# Side chains at the interface between a minibinder and a PIN domain

Our target is a PIN domain-containing protein. The site we are looking at spans several of its helices and the loops beside them, and it mixes hydrophobic patches with acidic side chains.

Here is the target: MKATVYVETSVLSYLTARPSNDLRAMANQSVTTEWWETRKSRYSVVVSDLVVSEAGCGHPDAAQRRLAAIAGVPLLQVSENVRLLAIALIDSHALPQKAEADAYHVALAAVNGVEYLLTWNCTHIANAHTRPKIEATCRTLGYEPPVICTPIELMED

And here is the starting design, a minibinder of 94 residues: QVNKEALELFYEVARIMFRPAALDGDYGYDDPNVLFDFVYRFPAGAGDVEASLDYMEDRLQENYGDGDENVRIRLSSVENADGSTTVTVRKIRA

The predicted pose of the binder on its target:
Amino acid sequence: MKATVYVETSVLSYLTARPSNDLRAMANQSVTTEWWETRKSRYSVVVSDLVVSEAGCGHPDAAQRRLAAIAGVPLLQVSENVRLLAIALIDSHALPQKAEADAYHVALAAVNGVEYLLTWNCTHIANAHTRPKIEATCRTLGYEPPVICTPIELMED
Amino acid sequence: QVNKEALELFYEVARIMFRPAALDGDYGYDDPNVLFDFVYRFPAGAGDVEASLDYMEDRLQENYGDGDENVRIRLSSVENADGSTTVTVRKIRA
């Protein structure tokens, strides 16, 4: 039985964006493409109604590329339990009020028992300062937190 | 008509999307009058999305039109091959 990976919107952005002139961004694009093309099949990939909404923003050509990448991928839905955990993540100060969407991504993964949350959002989600608070809040509400990781961290030998 | 549960989920996602936040670099639009947009995909079985568009549009206009007669919320929909319906929500300057 394959482990489940929730692919957060920033991963799709790196996967489908035009090559960047910034060296760090270009390296992240490259490893994202490698993970997507050579590692993804080892997992059960899911996204959510929120990821679809975020992926559909902006220039039509760019949005279409992001949406095409997740064609046929199962969608987790924002539900009452997702909303309650997202509120708790903000109220416990695991995530700031301005990062409410990020709280929903974490809550979508945790409530649905997703094993990995794959993201490039190192400001709020894949961050060593926030991970312990996220984990504690998830467990307080009775959910096992997902393993929050970047594509680099989910490359296997 | 879209059922109440599906509408409530749509409005919750819309609330999250309409938050004031800086947008990433790929949010440029060909049409200079488009201020912001997003999509929402209703699953098959949610009801008649097309019939509900005006109602949803009016609700979003009231909440997110900024009280500005020059700002409009416009909705459109496309039924997908799998029976789901994608709604595009656009905030535009008239």

The binder's first helix lies against target residues that include Glu54, Val78, Glu100 and Tyr104. Its first strand runs past the target's Asp49, Val52 and Ser53, and the loop between helix and strand meets the target's Gly58 and His59.

None of these binders has been made or assayed, so every structure and outcome is a prediction. We compare each variant with the baseline, meaning the best design up to that point.

## 1. Gly28Asp

We begin in the binder's loop with Gly28Asp, a large predicted gain. The glycine makes a backbone-to-backbone hydrogen bond with target His59, whereas the aspartate rests against that histidine. Farther away, binder Tyr40 gains a hydrogen bond to target Asp49, and binder Arg41 and Pro43 meet target Leu75 and Gln77, respectively. Replacing a flexible glycine may steady the loop and help seat the strand beyond it. This variant becomes the baseline.

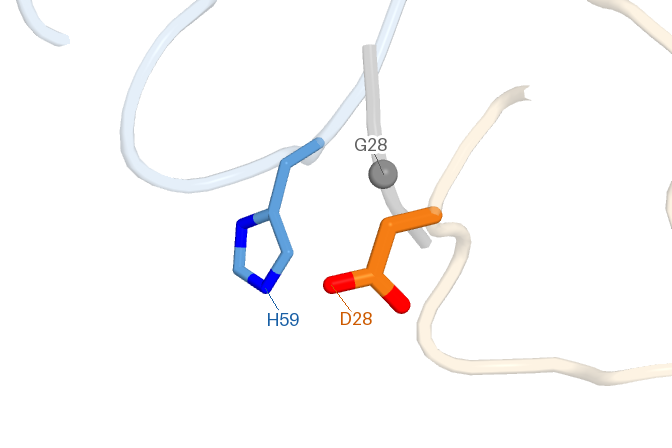
Gly28Asp beside target His59, with the old side chain in gray, the new one in orange and the target in blue. Here and below, any dashes link polar atoms that lie close in one sampled model; the discussion ignores those that don't recur across predictions.

## 2. Val13Tyr

Val13Tyr, in the first helix, brings a large predicted loss. Valine sits against target Val78, a compact hydrophobic pairing. With tyrosine, the binder cannot be placed reliably on the target, so we have no new contacts to read. The likeliest interpretation is that the ring is too big for this space. We keep valine.

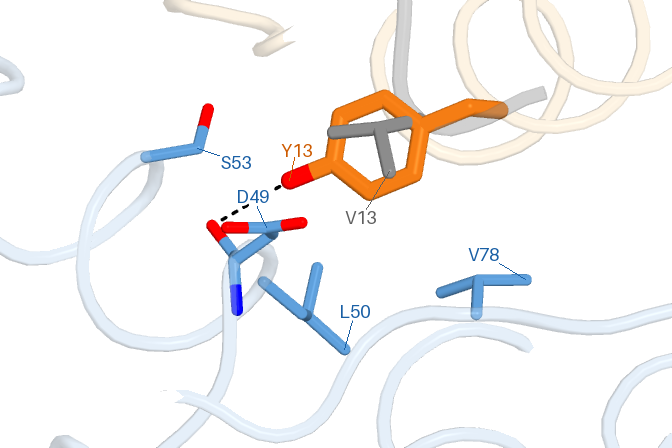
Val13Tyr among target residues Asp49, Leu50, Ser53 and Val78.

## 3. Met17Leu

One turn along the helix, Met17Leu gives a large predicted loss. Methionine lies across target Ser53 and Glu54, while the leucine variant yields no trustworthy arrangement of the complex. Both side chains are hydrophobic, so shape may be the issue: methionine is slender and flexible, whereas leucine forks. The baseline stands.

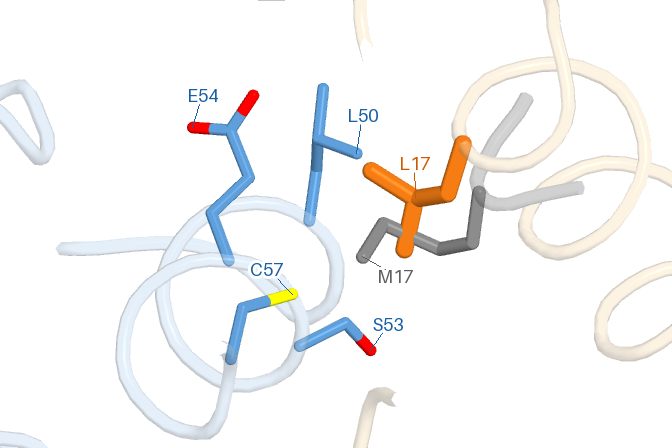
Met17Leu with target Leu50, Ser53, Glu54 and Cys57.

## 4. Val39Ser

On the strand, the outcome of Val39Ser is a large predicted loss. Valine touches target Val52, and its backbone hydrogen-bonds to target Ser53. Serine keeps that bond and adds a backbone-to-backbone one with Ser53, while binder Asp28 gains a backbone bond to target His59. But the Val52 contact goes, as does the bond from binder Tyr40 to target Asp49. Extra hydrogen bonds apparently cannot replace a hydrophobic side chain here, and valine stays.

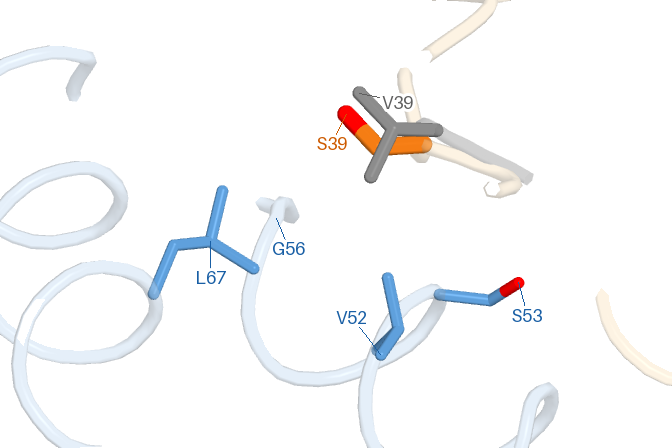
Val39Ser facing target Val52, Ser53, Gly56 and Leu67.

## 5. Asp37Ala

Asp37Ala, on the same strand, produces a predicted gain. In this baseline the aspartate only grazes target Gly56, Cys57 and Gly58, and alanine does likewise. Around it, binder Leu9 takes over from Pro43 against target Gln77, binder Tyr27 meets target Cys57, and binder Asp28 swaps its packing against target His59 for a backbone hydrogen bond.

The local contacts do not explain the gain, but perhaps it helps to remove an unpartnered negative charge from the interface. We carry Ala37 forward.

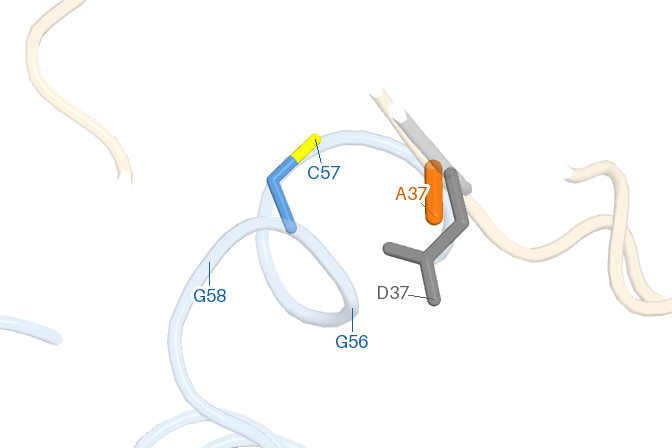
Asp37Ala next to target Gly56, Cys57 and Gly58.

## 6. Pro20Lys

Back in the helix, Pro20Lys gives a predicted gain. Proline has no lasting contact with the target, whereas lysine forms a salt bridge with target Glu54 and leans on target Ala101. Its neighbours engage too: binder Arg19 reaches target Gln97 and pairs with target Glu100, and binder Leu23 meets target Lys98, although binder Tyr27 leaves target Gly58.

A positive charge suits this acidic surface, and removing proline may also make the helix more regular. We cannot separate those effects. Lys20 joins the baseline.

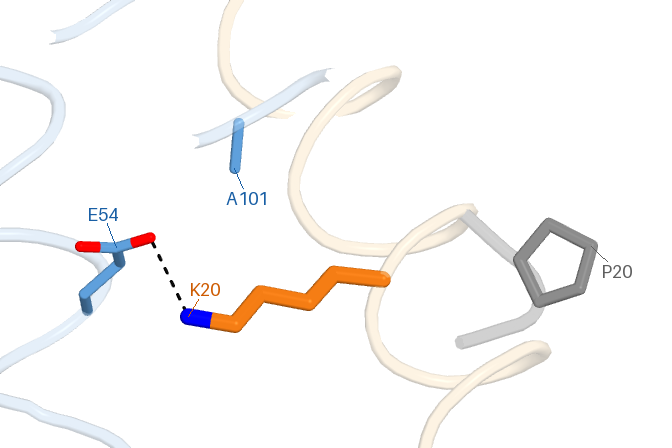
Pro20Lys with target Glu54 and Ala101, the old binder superimposed on the new pose.

## 7. Met17Leu

Tried on the updated baseline, Met17Leu is a predicted loss, though a smaller one than before. This time we can read the contacts: methionine touches target Ser53 and Glu54, and leucine retains only Ser53. Since leucine falls short in both backgrounds, its branched shape probably fits poorly against this target helix. Methionine remains.

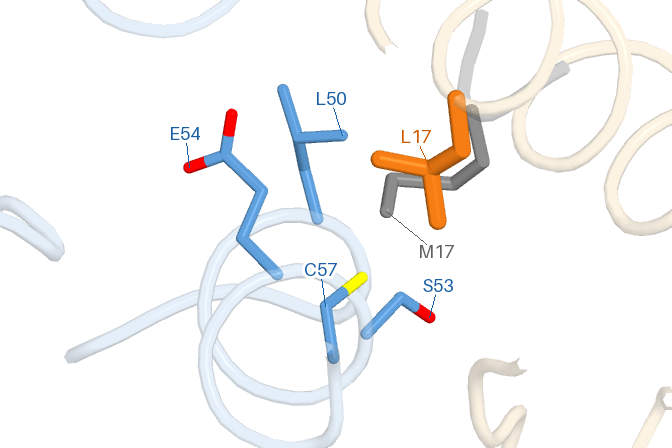
Met17Leu shown against target Leu50, Ser53, Glu54 and Cys57.

## 8. Ala37Trp

Ala37Trp leaves predicted binding about the same. Where alanine skims the surface from the strand, tryptophan covers target Gly56, Cys57, Gly58, Pro60 and Ala63 and hydrogen-bonds to the Gly58 backbone. Binder Met17 and Val39 gain contacts as well.

In exchange, binder Phe36 leaves target Cys57, binder Leu23 leaves target Lys98, and binder Asp28 loses its bond to target His59. The changes may simply cancel, so a larger footprint need not help. We stay with alanine.

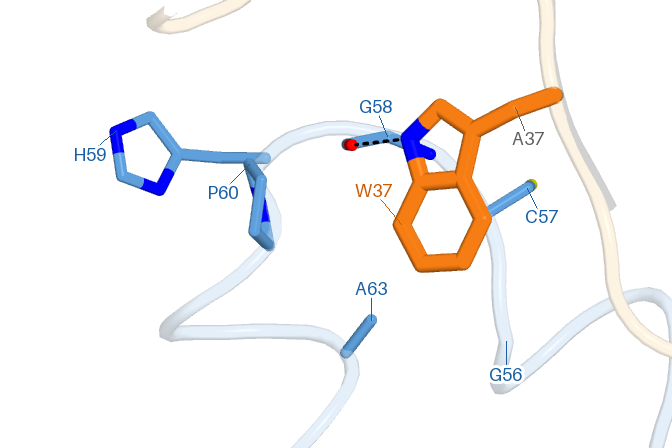
Ala37Trp with target Gly56, Cys57, Gly58, His59, Pro60 and Ala63.

## 9. Leu23Glu

With Leu23Glu, late in the helix, we see neither a predicted gain nor a loss. Both side chains rest against target Lys98. You might expect glutamate to form a salt bridge there, but none appears, perhaps because water competes well for these charges. The baseline keeps leucine.

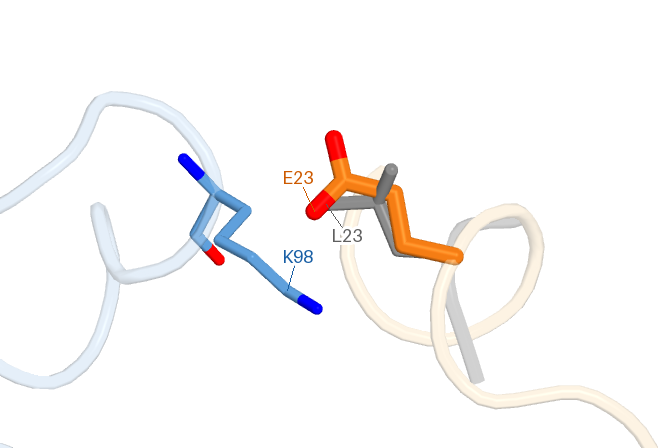
Leu23Glu alongside target Lys98.

## 10. Leu9Ala

Early in the helix, Leu9Ala delivers a predicted gain. Leucine presses against target Gln77, while alanine only brushes target Asp49, Gln77 and Val78. Binder Tyr40 now hydrogen-bonds to that Gln77, and binder Val13 reaches target Leu50. Meanwhile, binder Leu23 and Asp30 lose their packing against target Lys98 and His59, respectively. The smaller residue plausibly makes room for its neighbours to settle in. Ala9 goes into the baseline.

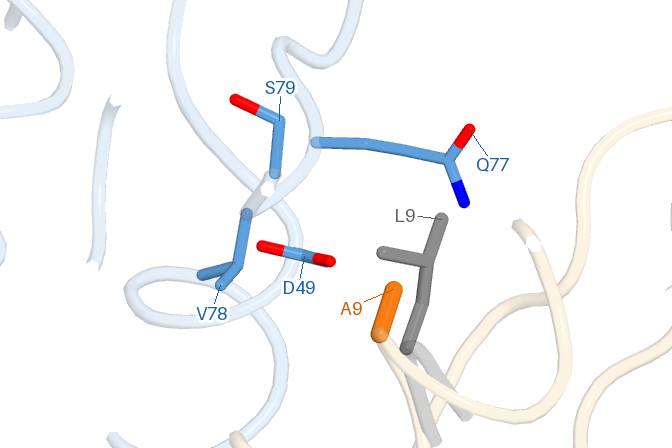
Leu9Ala near target Asp49, Gln77, Val78 and Ser79.

## 11. Met17Gln

Met17Gln is predicted to be roughly neutral. In this baseline, methionine spans target Ser53, Glu54 and Cys57. Glutamine contacts only Ser53 but hydrogen-bonds to it, while binder Tyr29 gains a bond to the backbone of target Gly58 and binder Asp30 again nestles against target His59.

Notice that glutamine, like leucine, gives up Glu54, so that contact alone is unlikely to explain leucine's losses. An unbranched, flexible shape may matter more. We retain methionine.

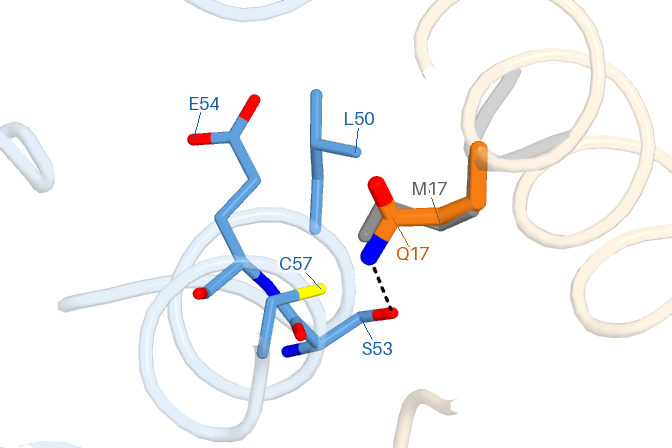
Met17Gln amid target Leu50, Ser53, Glu54 and Cys57.

## 12. Tyr29Asn

In the loop, Tyr29Asn makes little predicted difference. Tyrosine lies over target Gly58, and asparagine finds no consistent partner. Binder Asp28 also loses its backbone bond to target His59, and binder Asp30 parts from target Pro60. These loop contacts seem to be individually modest contributors. The edit is not adopted.

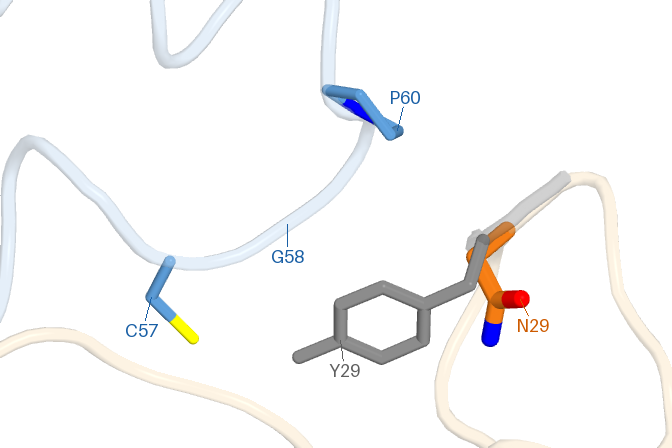
Tyr29Asn by target Cys57, Gly58 and Pro60.

## 13. Val39Phe

The prediction for Val39Phe is about level with the baseline. The strand's backbone bond to target Ser53 survives, and the ring trades valine's contact with target Val52 for target Gly56 and Leu67. Set beside the serine variant, this suggests that the position needs hydrophobic contact but allows some freedom in size and partner. Valine is kept.

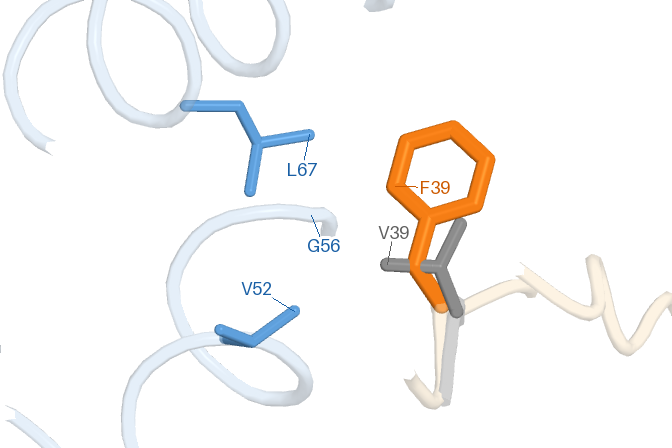
Val39Phe with target Val52, Gly56 and Leu67.

## 14. Arg19Ile

Arg19Ile, in the helix, shows no clear predicted gain or loss. Arginine forms a salt bridge with target Glu100, which isoleucine scarcely reaches, and binder Glu12 ends up near that same negative charge. Both changes sound unfavorable, so the contacts do not explain the tie. Possibly binder Arg15, which also pairs with Glu100, is enough. The baseline is unchanged.

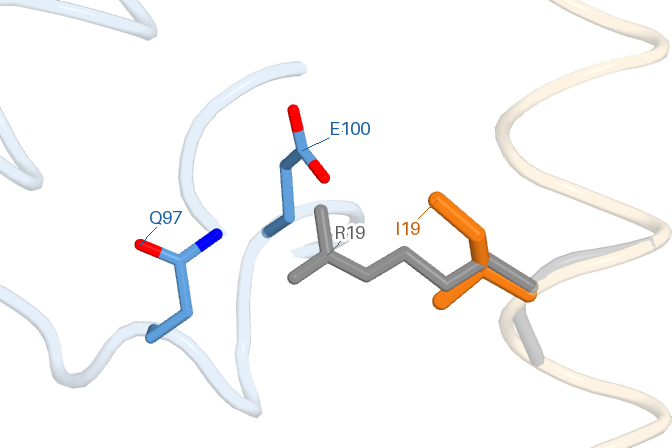
Arg19Ile opposite target Gln97 and Glu100.

## 15. Lys20Arg

Predicted binding holds steady with Lys20Arg. Arginine preserves lysine's salt bridge from the helix to target Glu54 and also lies against that glutamate. Either residue supplies a long, positive, helix-friendly side chain in place of the original proline, which may be why they are interchangeable. We continue with lysine.

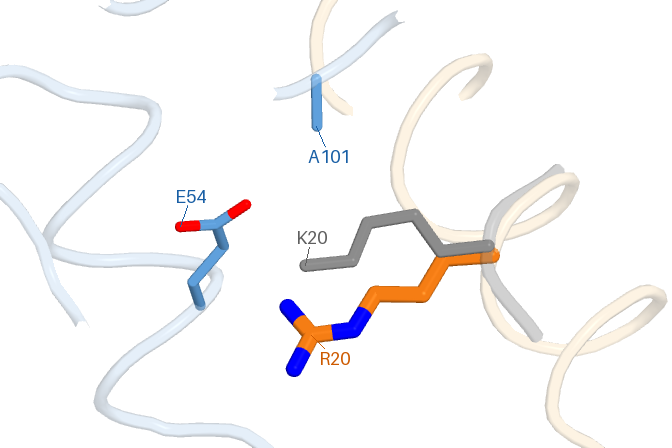
Lys20Arg beside target Glu54 and Ala101.

## 16. Asp28Asn

Asp28Asn comes out as a predicted tie. Both residues make the loop's backbone hydrogen bond to target His59. Because asparagine has nearly the same shape without the charge, the earlier gain over glycine probably owes more to loop conformation or side-chain shape than to electrostatics. Aspartate stays in place.

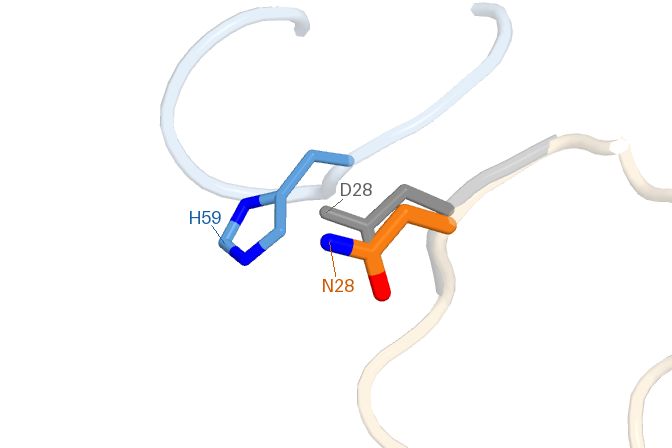
Asp28Asn next to target His59.

## 17. Tyr29Val

For Tyr29Val, the predicted outcome is essentially unchanged. Valine gives up tyrosine's contact with target Gly58 and makes no stable replacement. Elsewhere, binder Asp28 settles against target His59, and binder Val39 slips off target Val52. With both asparagine and valine tolerated, this loop position appears not to need its ring. We leave the baseline as it is.

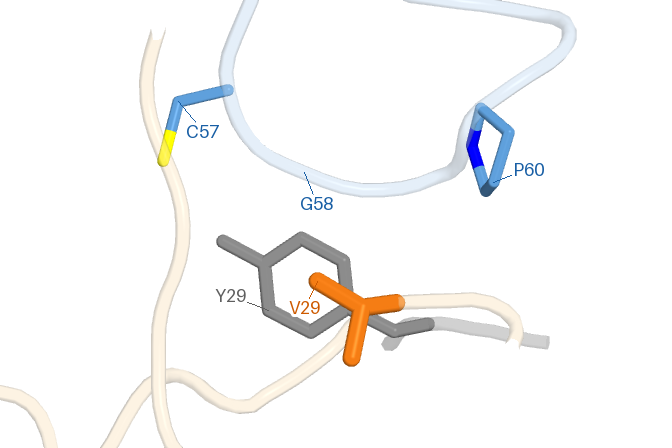
Tyr29Val with target Cys57, Gly58 and Pro60.

## What this target wants from a binder

The best design overall carries Leu9Ala/Pro20Lys/Gly28Asp/Asp37Ala. It represents a large predicted gain over the start, and its interface is modelled with confidence.

Here is its sequence: QVNKEALEAFYEVARIMFRKAALDGDYDYDDPNVLFAFVYRFPAGAGDVEASLDYMEDRLQENYGDGDENVRIRLSSVENADGSTTVTVRKIRA

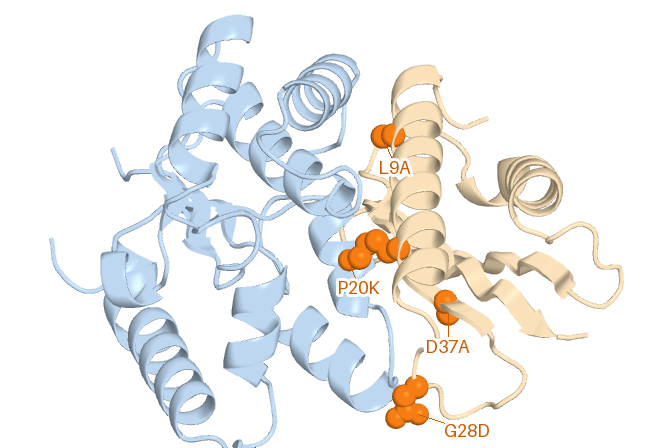
The whole final complex, with the target in pale blue, the binder in pale orange and the side chains that differ from the start as orange spheres.

Along the binder's helix, the predictions favor a close fit: a small residue at position 9, a compact hydrophobic one at 13 against target Leu50 and Val78, and unbranched methionine or glutamine at 17 against target Ser53. At 20 they favor lysine or arginine, paired with target Glu54. Binder Glu12, Arg15 and Ile16 gather around target Tyr104, though no variant tests their importance.

On the strand, the preference is for valine or phenylalanine at 39 and an uncharged residue at 37, with the unedited Phe36, Tyr40 and Arg41 extending the interface. In the loop, aspartate or asparagine suits position 28. Binder positions 19, 23 and 29 tolerate the replacements we have seen.

The predictions steer us away from bulk at binder positions 9 and 13, leucine at 17, proline at 20, glycine at 28, aspartate at 37 and serine at 39. Above all, they favor side chains that fit the available space, and an added contact does not by itself bring a predicted gain.